# Shaping a minibinder for an HxlR-type helix-turn-helix protein

An isoleucine projects from a helix of the target, an HTH hxlR-type domain-containing protein, offering a hydrophobic knob among small alanines and acidic glutamates. The starting design, a helical minibinder of 78 residues, lies across it. All structures and binding outcomes here are computed predictions, untested by experiment.

Target sequence: MTTEQSARPALRLPPLHPDGEGAASCSTDNPASRVIREILSRVGDKWSLLVIGLLHDGPLRFTEIQRRVDGISHRMLTQTLRSLQRDGLVSRTSYAEIPPRVEYAVTPLGRSLSEPAIALAAWAAEHHRTILDARAEFDGDEA

Starting binder: MERTEEEEYLAQLGLVTQALFGVPSKAVDAMKEPPKSEEERRRLVREAREYLAEMRREFGGFFDLMARYVRRRLARRR

The two are predicted to dock like this:
């Protein structure tokens, strides 16, 4: 249809799968695209990388993490750990003790995120002067 | 004053450390600019090393991974 009858070039292709086409569309609003964007955002999130870094050497309890992350509130750490668990980057384990002991650990997937995150930070550190200069020029032109 | 390879490493590692952990260092910040004297250079290097030693004690294996990466990256630029 779009290849034969369109007056302007159709950027829309026929569905690859007639019954499941919504998931196979060229849209950037699909699960894989959302995961990619969300993980890129996670790398830039101050609290998430800090927590992953602290867990690198072994499991910690909530209060141990909170004590070591200066300035994080209970609510923010709770939200951060929940998000990291949801993404499979951190695991939560409850040991059958009285009272129960709960520990958080980085998963193999979470550990594998460390190197890309470090690489991005190192790139930014290497080029920070160039970026600052570009910002100053842009801001001067805006004035 | 020209920067030695070790000073470049300390400056780069310091910047990455501040960015990832959010713990500021006046010495690392000052190393962004050339030092005003040899005495100032020596003081800044000492203070940056102290800061990084503290960060290594706090972050352990994650810090070591970061330090290896920064050193490797600088070596490849040559």
């Amino acid at each position: 249809m779009t290849t034969e009858q369109s007056a302007r070039p159709a950027l829309r292709l026929p569905p690859l799968h007639p019954d499941g086409e919504g998931a196979a569309s060229c849209s950037t609003d699909n699960p894989a695209s959302r995961v990619i964007r969300e993980i890129l955002s996670r790398v830039g999130d101050k609290w998430s990388l800090l927590v992953i870094g602290l867990l690198h050497d072994g499991p910690l309890r909530f209060t141990e993490i909170q004590r070591r992350v200066d300035g994080i509130s209970h609510r923010m750490l709770t939200q951060t750990l929940r998000s990291l668990q949801r993404d499979g980057l951190v695991s939560r384990t409850s040991y059958a003790e009285i009272p129960p002991r709960v520990e958080y650990a980085v998963t193999p997937l979470g550990r594998s995120l460390s190197e890309p995150a470090i690489a991005l930070a190192a790139w930014a550190a290497e080029h920070h002067r160039t970026i600052l200069d570009a910002r100053a020029e842009f801001d001067g032109d805006e004035a | 004053m020209e920067r030695t390879e070790e000073e470049e490493y300390l400056a780069q590692l310091g910047l990455v450390t501040q960015a990832l952990f959010g713990v500021p260092s006046k010495a690392v910040d000052a190393m962004k600019e050339p030092p005003k004297s040899e005495e100032e250079r020596r003081r800044l290097v000492r203070e940056a090393r102290e800061y990084l030693a503290e960060m290594r004690r706090e972050f352990g294996g994650f810090f070591d991974l970061m330090a290896r990466y920064v050193r490797r990256r600088l070596a490849r630029r040559r």

The binder's L20, F62, L65, M66 and Y69 surround that isoleucine, target I118. Binder F21 and F59 cover target L50, while arginines on binder helix 4 pair with target E115 and E126. Each mutant is built from the best design so far, the incumbent, and compared with it. Edits always refer to the binder.

## 1. L15V, E33K, F59L

Together, L15V, E33K and F59L are expected to reduce affinity. Loop residue F59 lies against target L50 and L54, which the smaller leucine only grazes, suggesting an underfilled patch. Valine at 15 still meets target A125, and neither residue at 33 engages the target steadily. The starting design remains the incumbent.

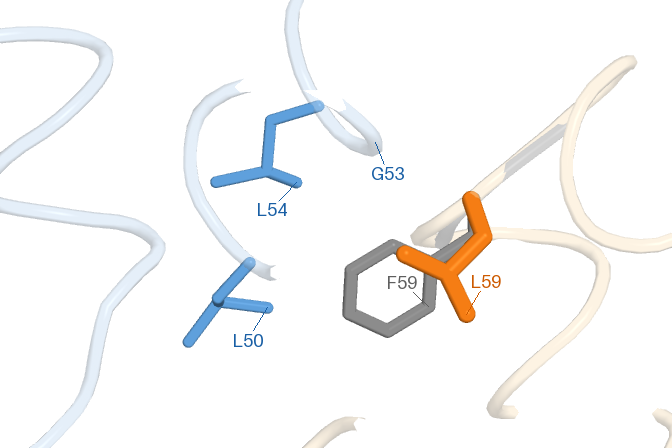
F59L beside target L50, G53 and L54, with the old side chain gray, the new one orange and the target's residues blue. These views use one predicted model apiece and draw its polar contacts as dashes; the discussion ignores those that don't recur across predictions.

## 2. G22I, R73A

With G22I and R73A, predicted binding is sharply reduced, and no reliable bound arrangement emerges. Alanine cannot keep the salt bridge from R73 to target E126. G22 has no lasting target contact, but a branched residue might strain its loop. Both edits are dropped.

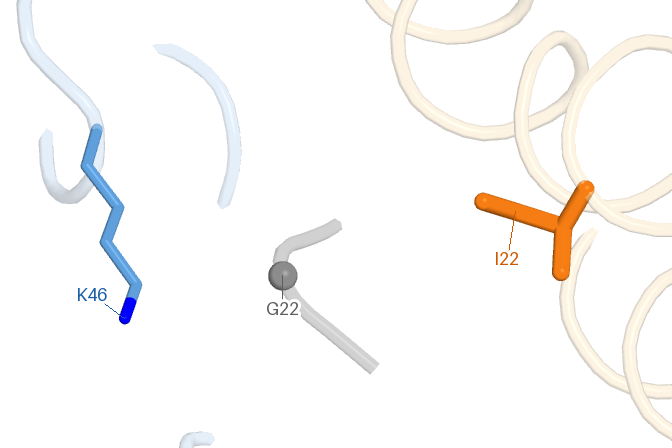
G22I near target K46, with the mutant laid onto the incumbent's pose.

## 3. F21L, V45L, G60K

The combination F21L, V45L and G60K is predicted to stabilize the complex. Where G60 only brushes target D57, K60 hydrogen bonds to it through the backbone, perhaps because lysine steadies the start of helix 4. Leucine at 21 keeps the contact with target L50, and position 45 stays off the interface. Elsewhere, binder R73 replaces Y69 against target A122, and binder R72 loses its salt bridge to target E115. This mutant becomes the incumbent.

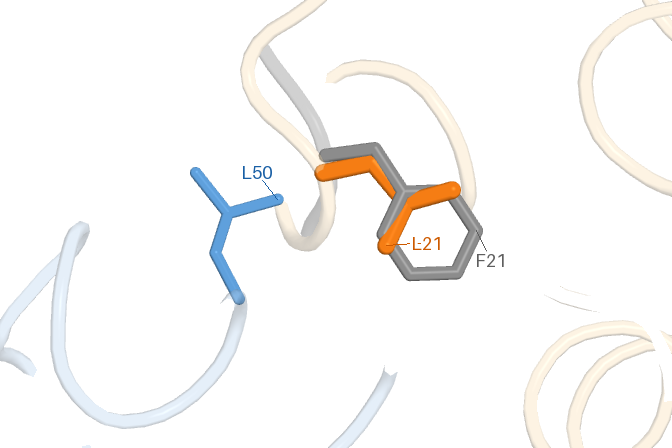
F21L beside target L50.

## 4. L15V, F62R

Pairing L15V with F62R gives a mutant far inferior by the score, with no dependable placement on the target. In the incumbent, L15 touches target A125 and H128, while F62 nestles among target G53, H56, S114 and I118. Burying a charge there is the likelier problem, since mutant 1 still docks with L15V. Neither edit is kept.

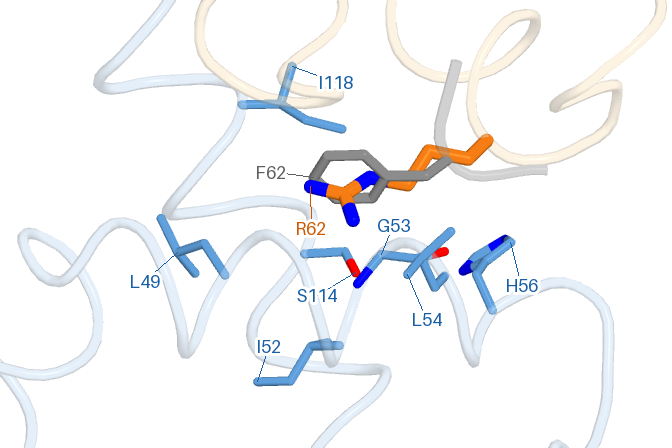
F62R among target G53, H56, S114 and I118.

## 5. F62L, Y69F, R77K

Predicted binding is reduced by F62L, Y69F and R77K. Leucine at 62 retains target G53 and I118 but misses H56 and S114, so hydrophobicity alone may not replace the ring. Binder F69 no longer reaches target A119, and binder F59 leaves target L50. Although K77 gains a salt bridge to target E126, the incumbent stands.

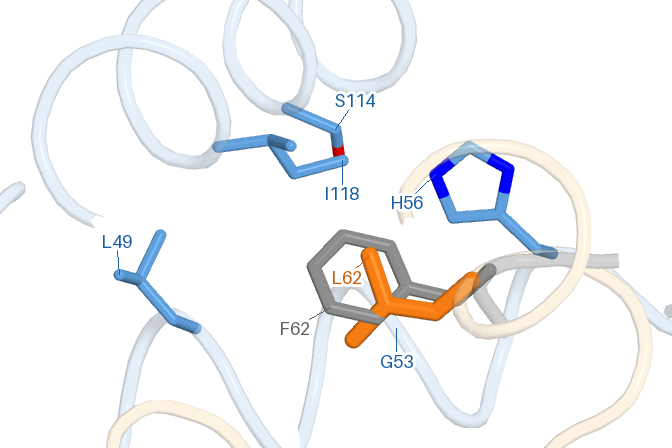
F62L with target G53, H56, S114 and I118.

## 6. F59I, M66R

F59I with M66R is predicted to destabilize the complex greatly, leaving its geometry uncertain. The first edit removes the ring covering target L50 and L54, and the second puts a charge where methionine meets target I118. Either could disrupt the hydrophobic center, and both are discarded.

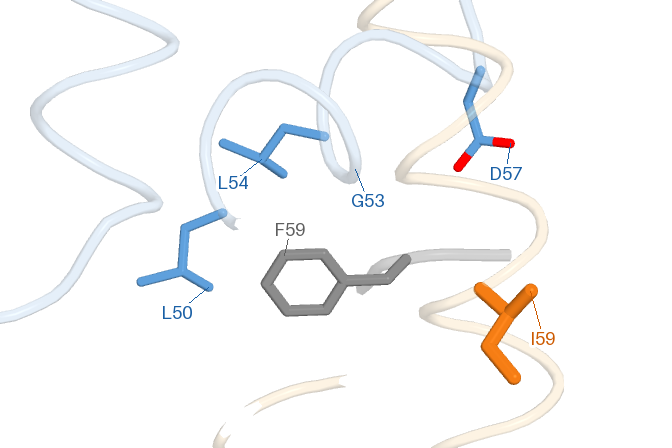
F59I near target L50, G53, L54 and D57, with the mutant superimposed on the incumbent's pose.

## 7. E7D, Q12E, Y69H

Introducing E7D, Q12E and Y69H is expected to enhance affinity. Histidine at 69 preserves tyrosine's packing against target I118 and A119 and adds a hydrogen bond to target E115. A compact polar ring plausibly suits this border between nonpolar and acidic surface. E12 stays against target A125 but gives up glutamine's hydrogen bond to the backbone of target E126, and position 7 makes no steady contact. All three edits carry forward and share the credit.

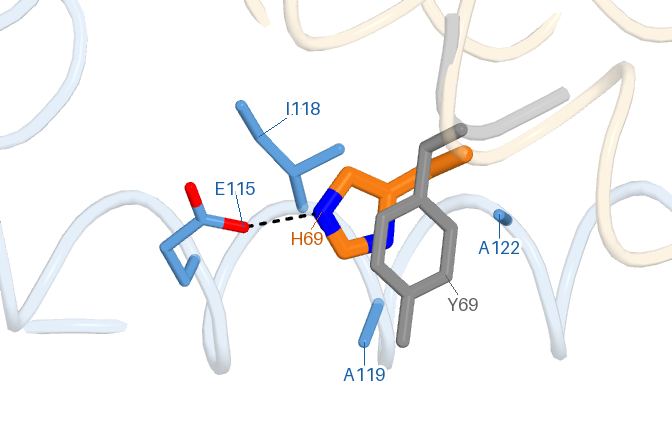
Y69H beside target E115, I118, A119 and A122.

## 8. E58Y, F62L, H69K

The mutant carrying E58Y, F62L and H69K is markedly inferior by the score. Tyrosine at 58 forfeits both the salt bridge and the backbone hydrogen bond to target R68. Of phenylalanine's partners, L62 keeps only target G53. K69 forms a salt bridge with target E115 but loses target A119, and the new charge pair apparently cannot offset the losses. The incumbent holds.

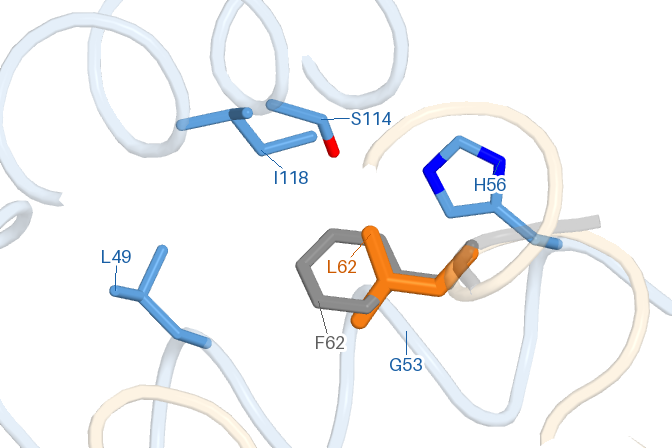
F62L amid target L49, G53, H56, S114 and I118.

## 9. E33I, F62N, H69N

E33I, F62N and H69N are expected to reduce affinity severely, and no convincing complex forms. E33 only skims target R129, so suspicion falls on the asparagines, which replace rings touching target I118 with small polar amides. The set is rejected.

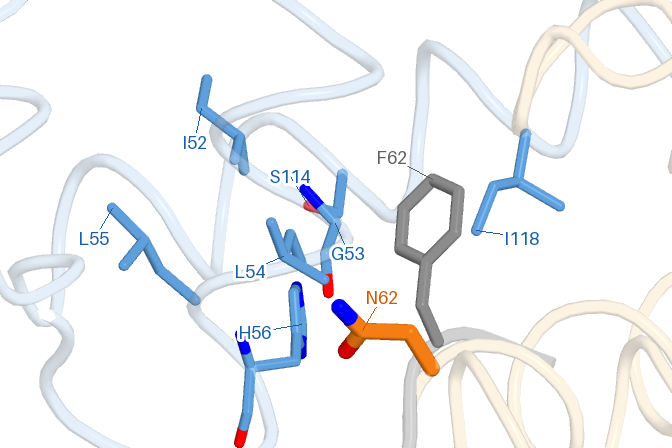
F62N near target G53, H56, S114 and I118, with the mutant overlaid on the incumbent's pose.

## 10. P34Y, F59Q, H69R

After P34Y, F59Q and H69R, predicted binding is greatly reduced, and the binder cannot be placed reliably. Glutamine is probably a poor partner for target L50 and L54. Arginine could pair with target E115 but may not fit as histidine does, and losing P34 may loosen a binder loop. The incumbent is retained.

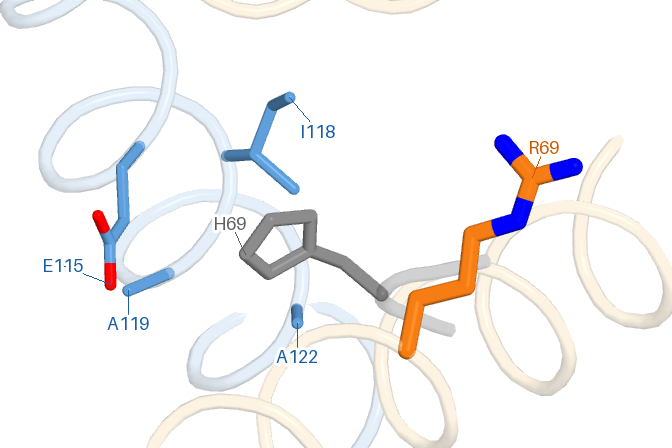
H69R alongside target E115, I118, A119 and A122.

## 11. A11L, K32V

With A11L and K32V, predicted binding is improved. Alanine at 11 has no steady partner, whereas the longer leucine reaches target H128, plausibly extending the buried surface. Position 32 hydrogen bonds to target R129 through its backbone both before and after, though removing lysine may also ease repulsion from that arginine. Both edits enter the incumbent.

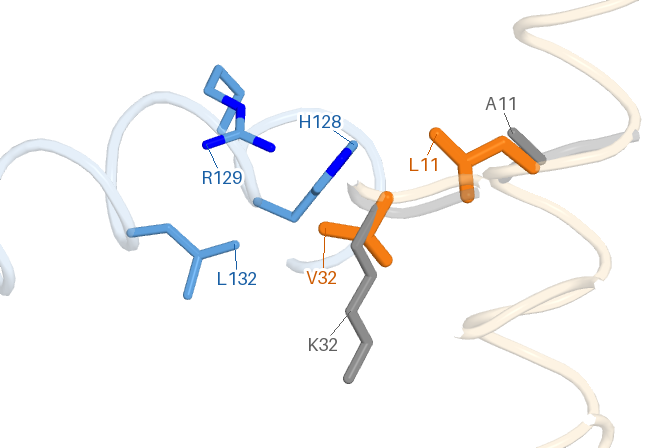
K32V and A11L near target H128, R129 and L132.

## 12. L15A, L21I, R73Y

L15A, L21I and R73Y are predicted to destabilize the complex substantially. Alanine at 15 loses target H128. Tyrosine at 73 touches target A122 and E126 but lacks arginine's salt bridge and its contact with target W123. I21 still meets target L50. Farther away, binder E33 loses a salt bridge to target R129, and binder F62 parts from target H56. None of the edits is adopted.

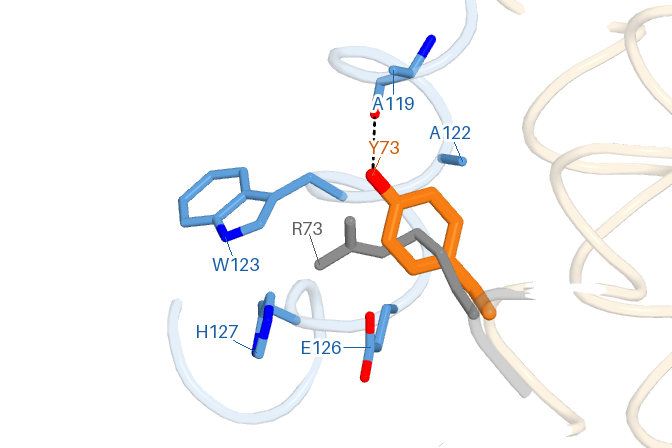
R73Y beside target A122, W123 and E126.

## 13. L15R, V32E

Combining L15R and V32E is expected to reduce affinity steeply. R15 keeps target H128 and adds A125, but E32 loses the backbone hydrogen bond to target R129. Binder L11 also leaves target H128, and binder E33 no longer pairs with target R129, suggesting that this whole edge shifts. The incumbent stays.

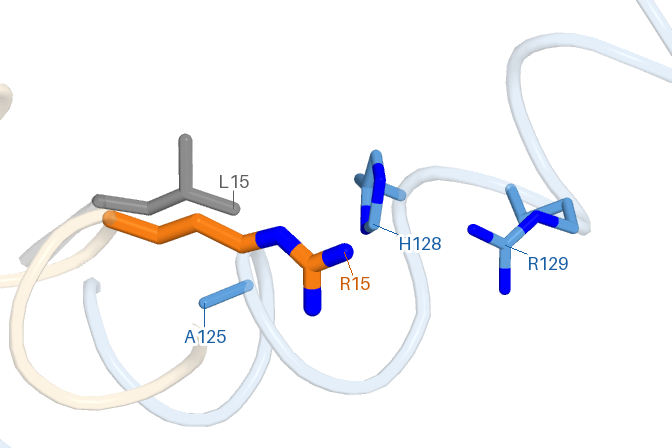
L15R with target A125, H128 and R129.

## 14. E12R, K60G, H69Y

E12R, together with the reversions K60G and H69Y, proves inferior by the score. Glycine surrenders the backbone hydrogen bond to target D57, mirroring mutant 3. Tyrosine here matches histidine's contacts, including the hydrogen bond to target E115. R12 reaches target E126 while binder R77 loses it, possibly through competition, and binder V16 leaves target A122. These edits are set aside.

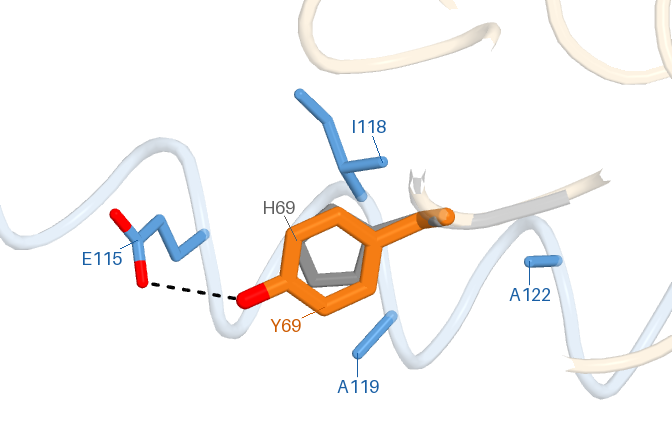
H69Y next to target E115, I118, A119 and A122.

## 15. L21K, H69E

L21K and H69E leave predicted binding essentially unchanged. Lysine still lies against target L50 and adds a hydrogen bond to the backbone of target R68. Glutamate keeps target I118 and A119 but loses the like-charged E115. Binder L20, E58 and L65 also shed contacts. Gains and losses may cancel, though the contacts alone do not explain the tie. The incumbent is not replaced.

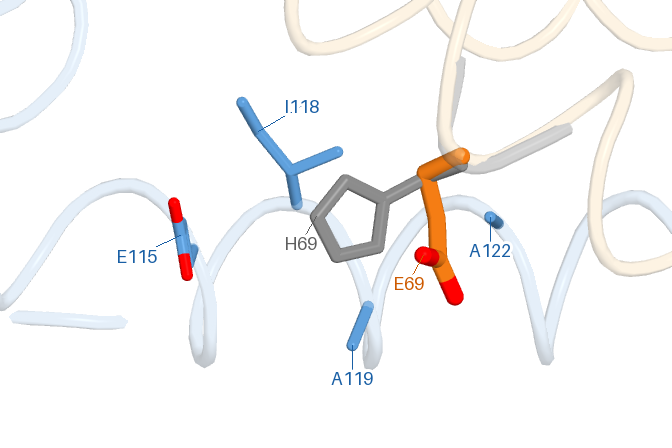
H69E near target E115, I118, A119 and A122.

## 16. L11V, E12Q, V23P

The edits L11V, E12Q and V23P are predicted to destabilize the complex. Valine at 11, like the original alanine, falls short of target H128, consistent with a need for reach. Q12 adds contact with target E126, and binder F59 gains target G53. Proline at 23 stays off the interface but could alter its loop. The edits are not retained.

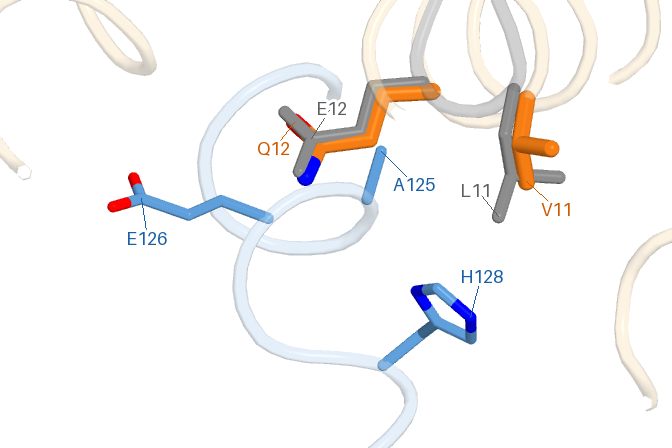
E12Q and L11V beside target A125, E126 and H128.

## What the target wants

The best design overall is mutant 11, far superior to the start by the score. It carries E7D, A11L, Q12E, F21L, K32V, V45L, G60K and Y69H, and its interface is predicted with confidence.

Final binder: MERTEEDEYLLELGLVTQALLGVPSKAVDAMVEPPKSEEERRRLLREAREYLAEMRREFKGFFDLMARHVRRRLARRR

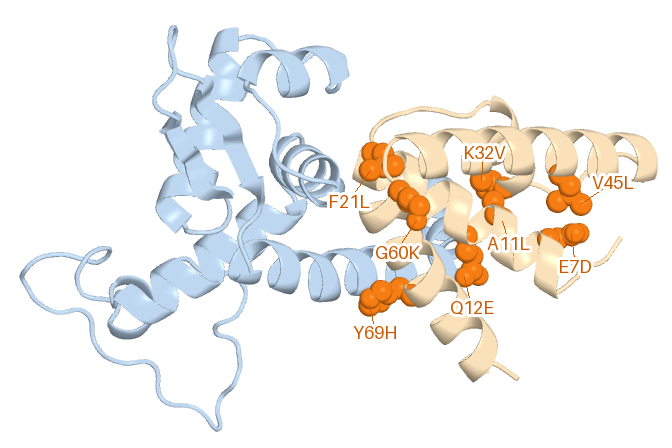
The final complex, with the target pale blue, the binder pale orange and side chains that differ from the start as orange spheres.

Because every mutant combines edits, preferences at single positions are inferences. The predictions favor a hydrophobic center, with binder F59 over target L50 and L54, and binder F62 and M66 against target I118. Position 21 can reach target L50 without a ring. Histidine suits position 69 near target E115, although glutamate is tolerated alongside L21K.

At the rim, they favor leucines at 11 and 15 against target H128, arginines at 73 and 77 for target E126, and glutamate at 33 for target R129. Backbone hydrogen bonds link binder V32 to target R129, binder E58 to target R68, and binder K60 and G61 to target D57. The changes to avoid are smaller or polar replacements for F59 and F62, charge at 62 or 66, shorter side chains at 11 and 15, and loss of the salt bridge from R73.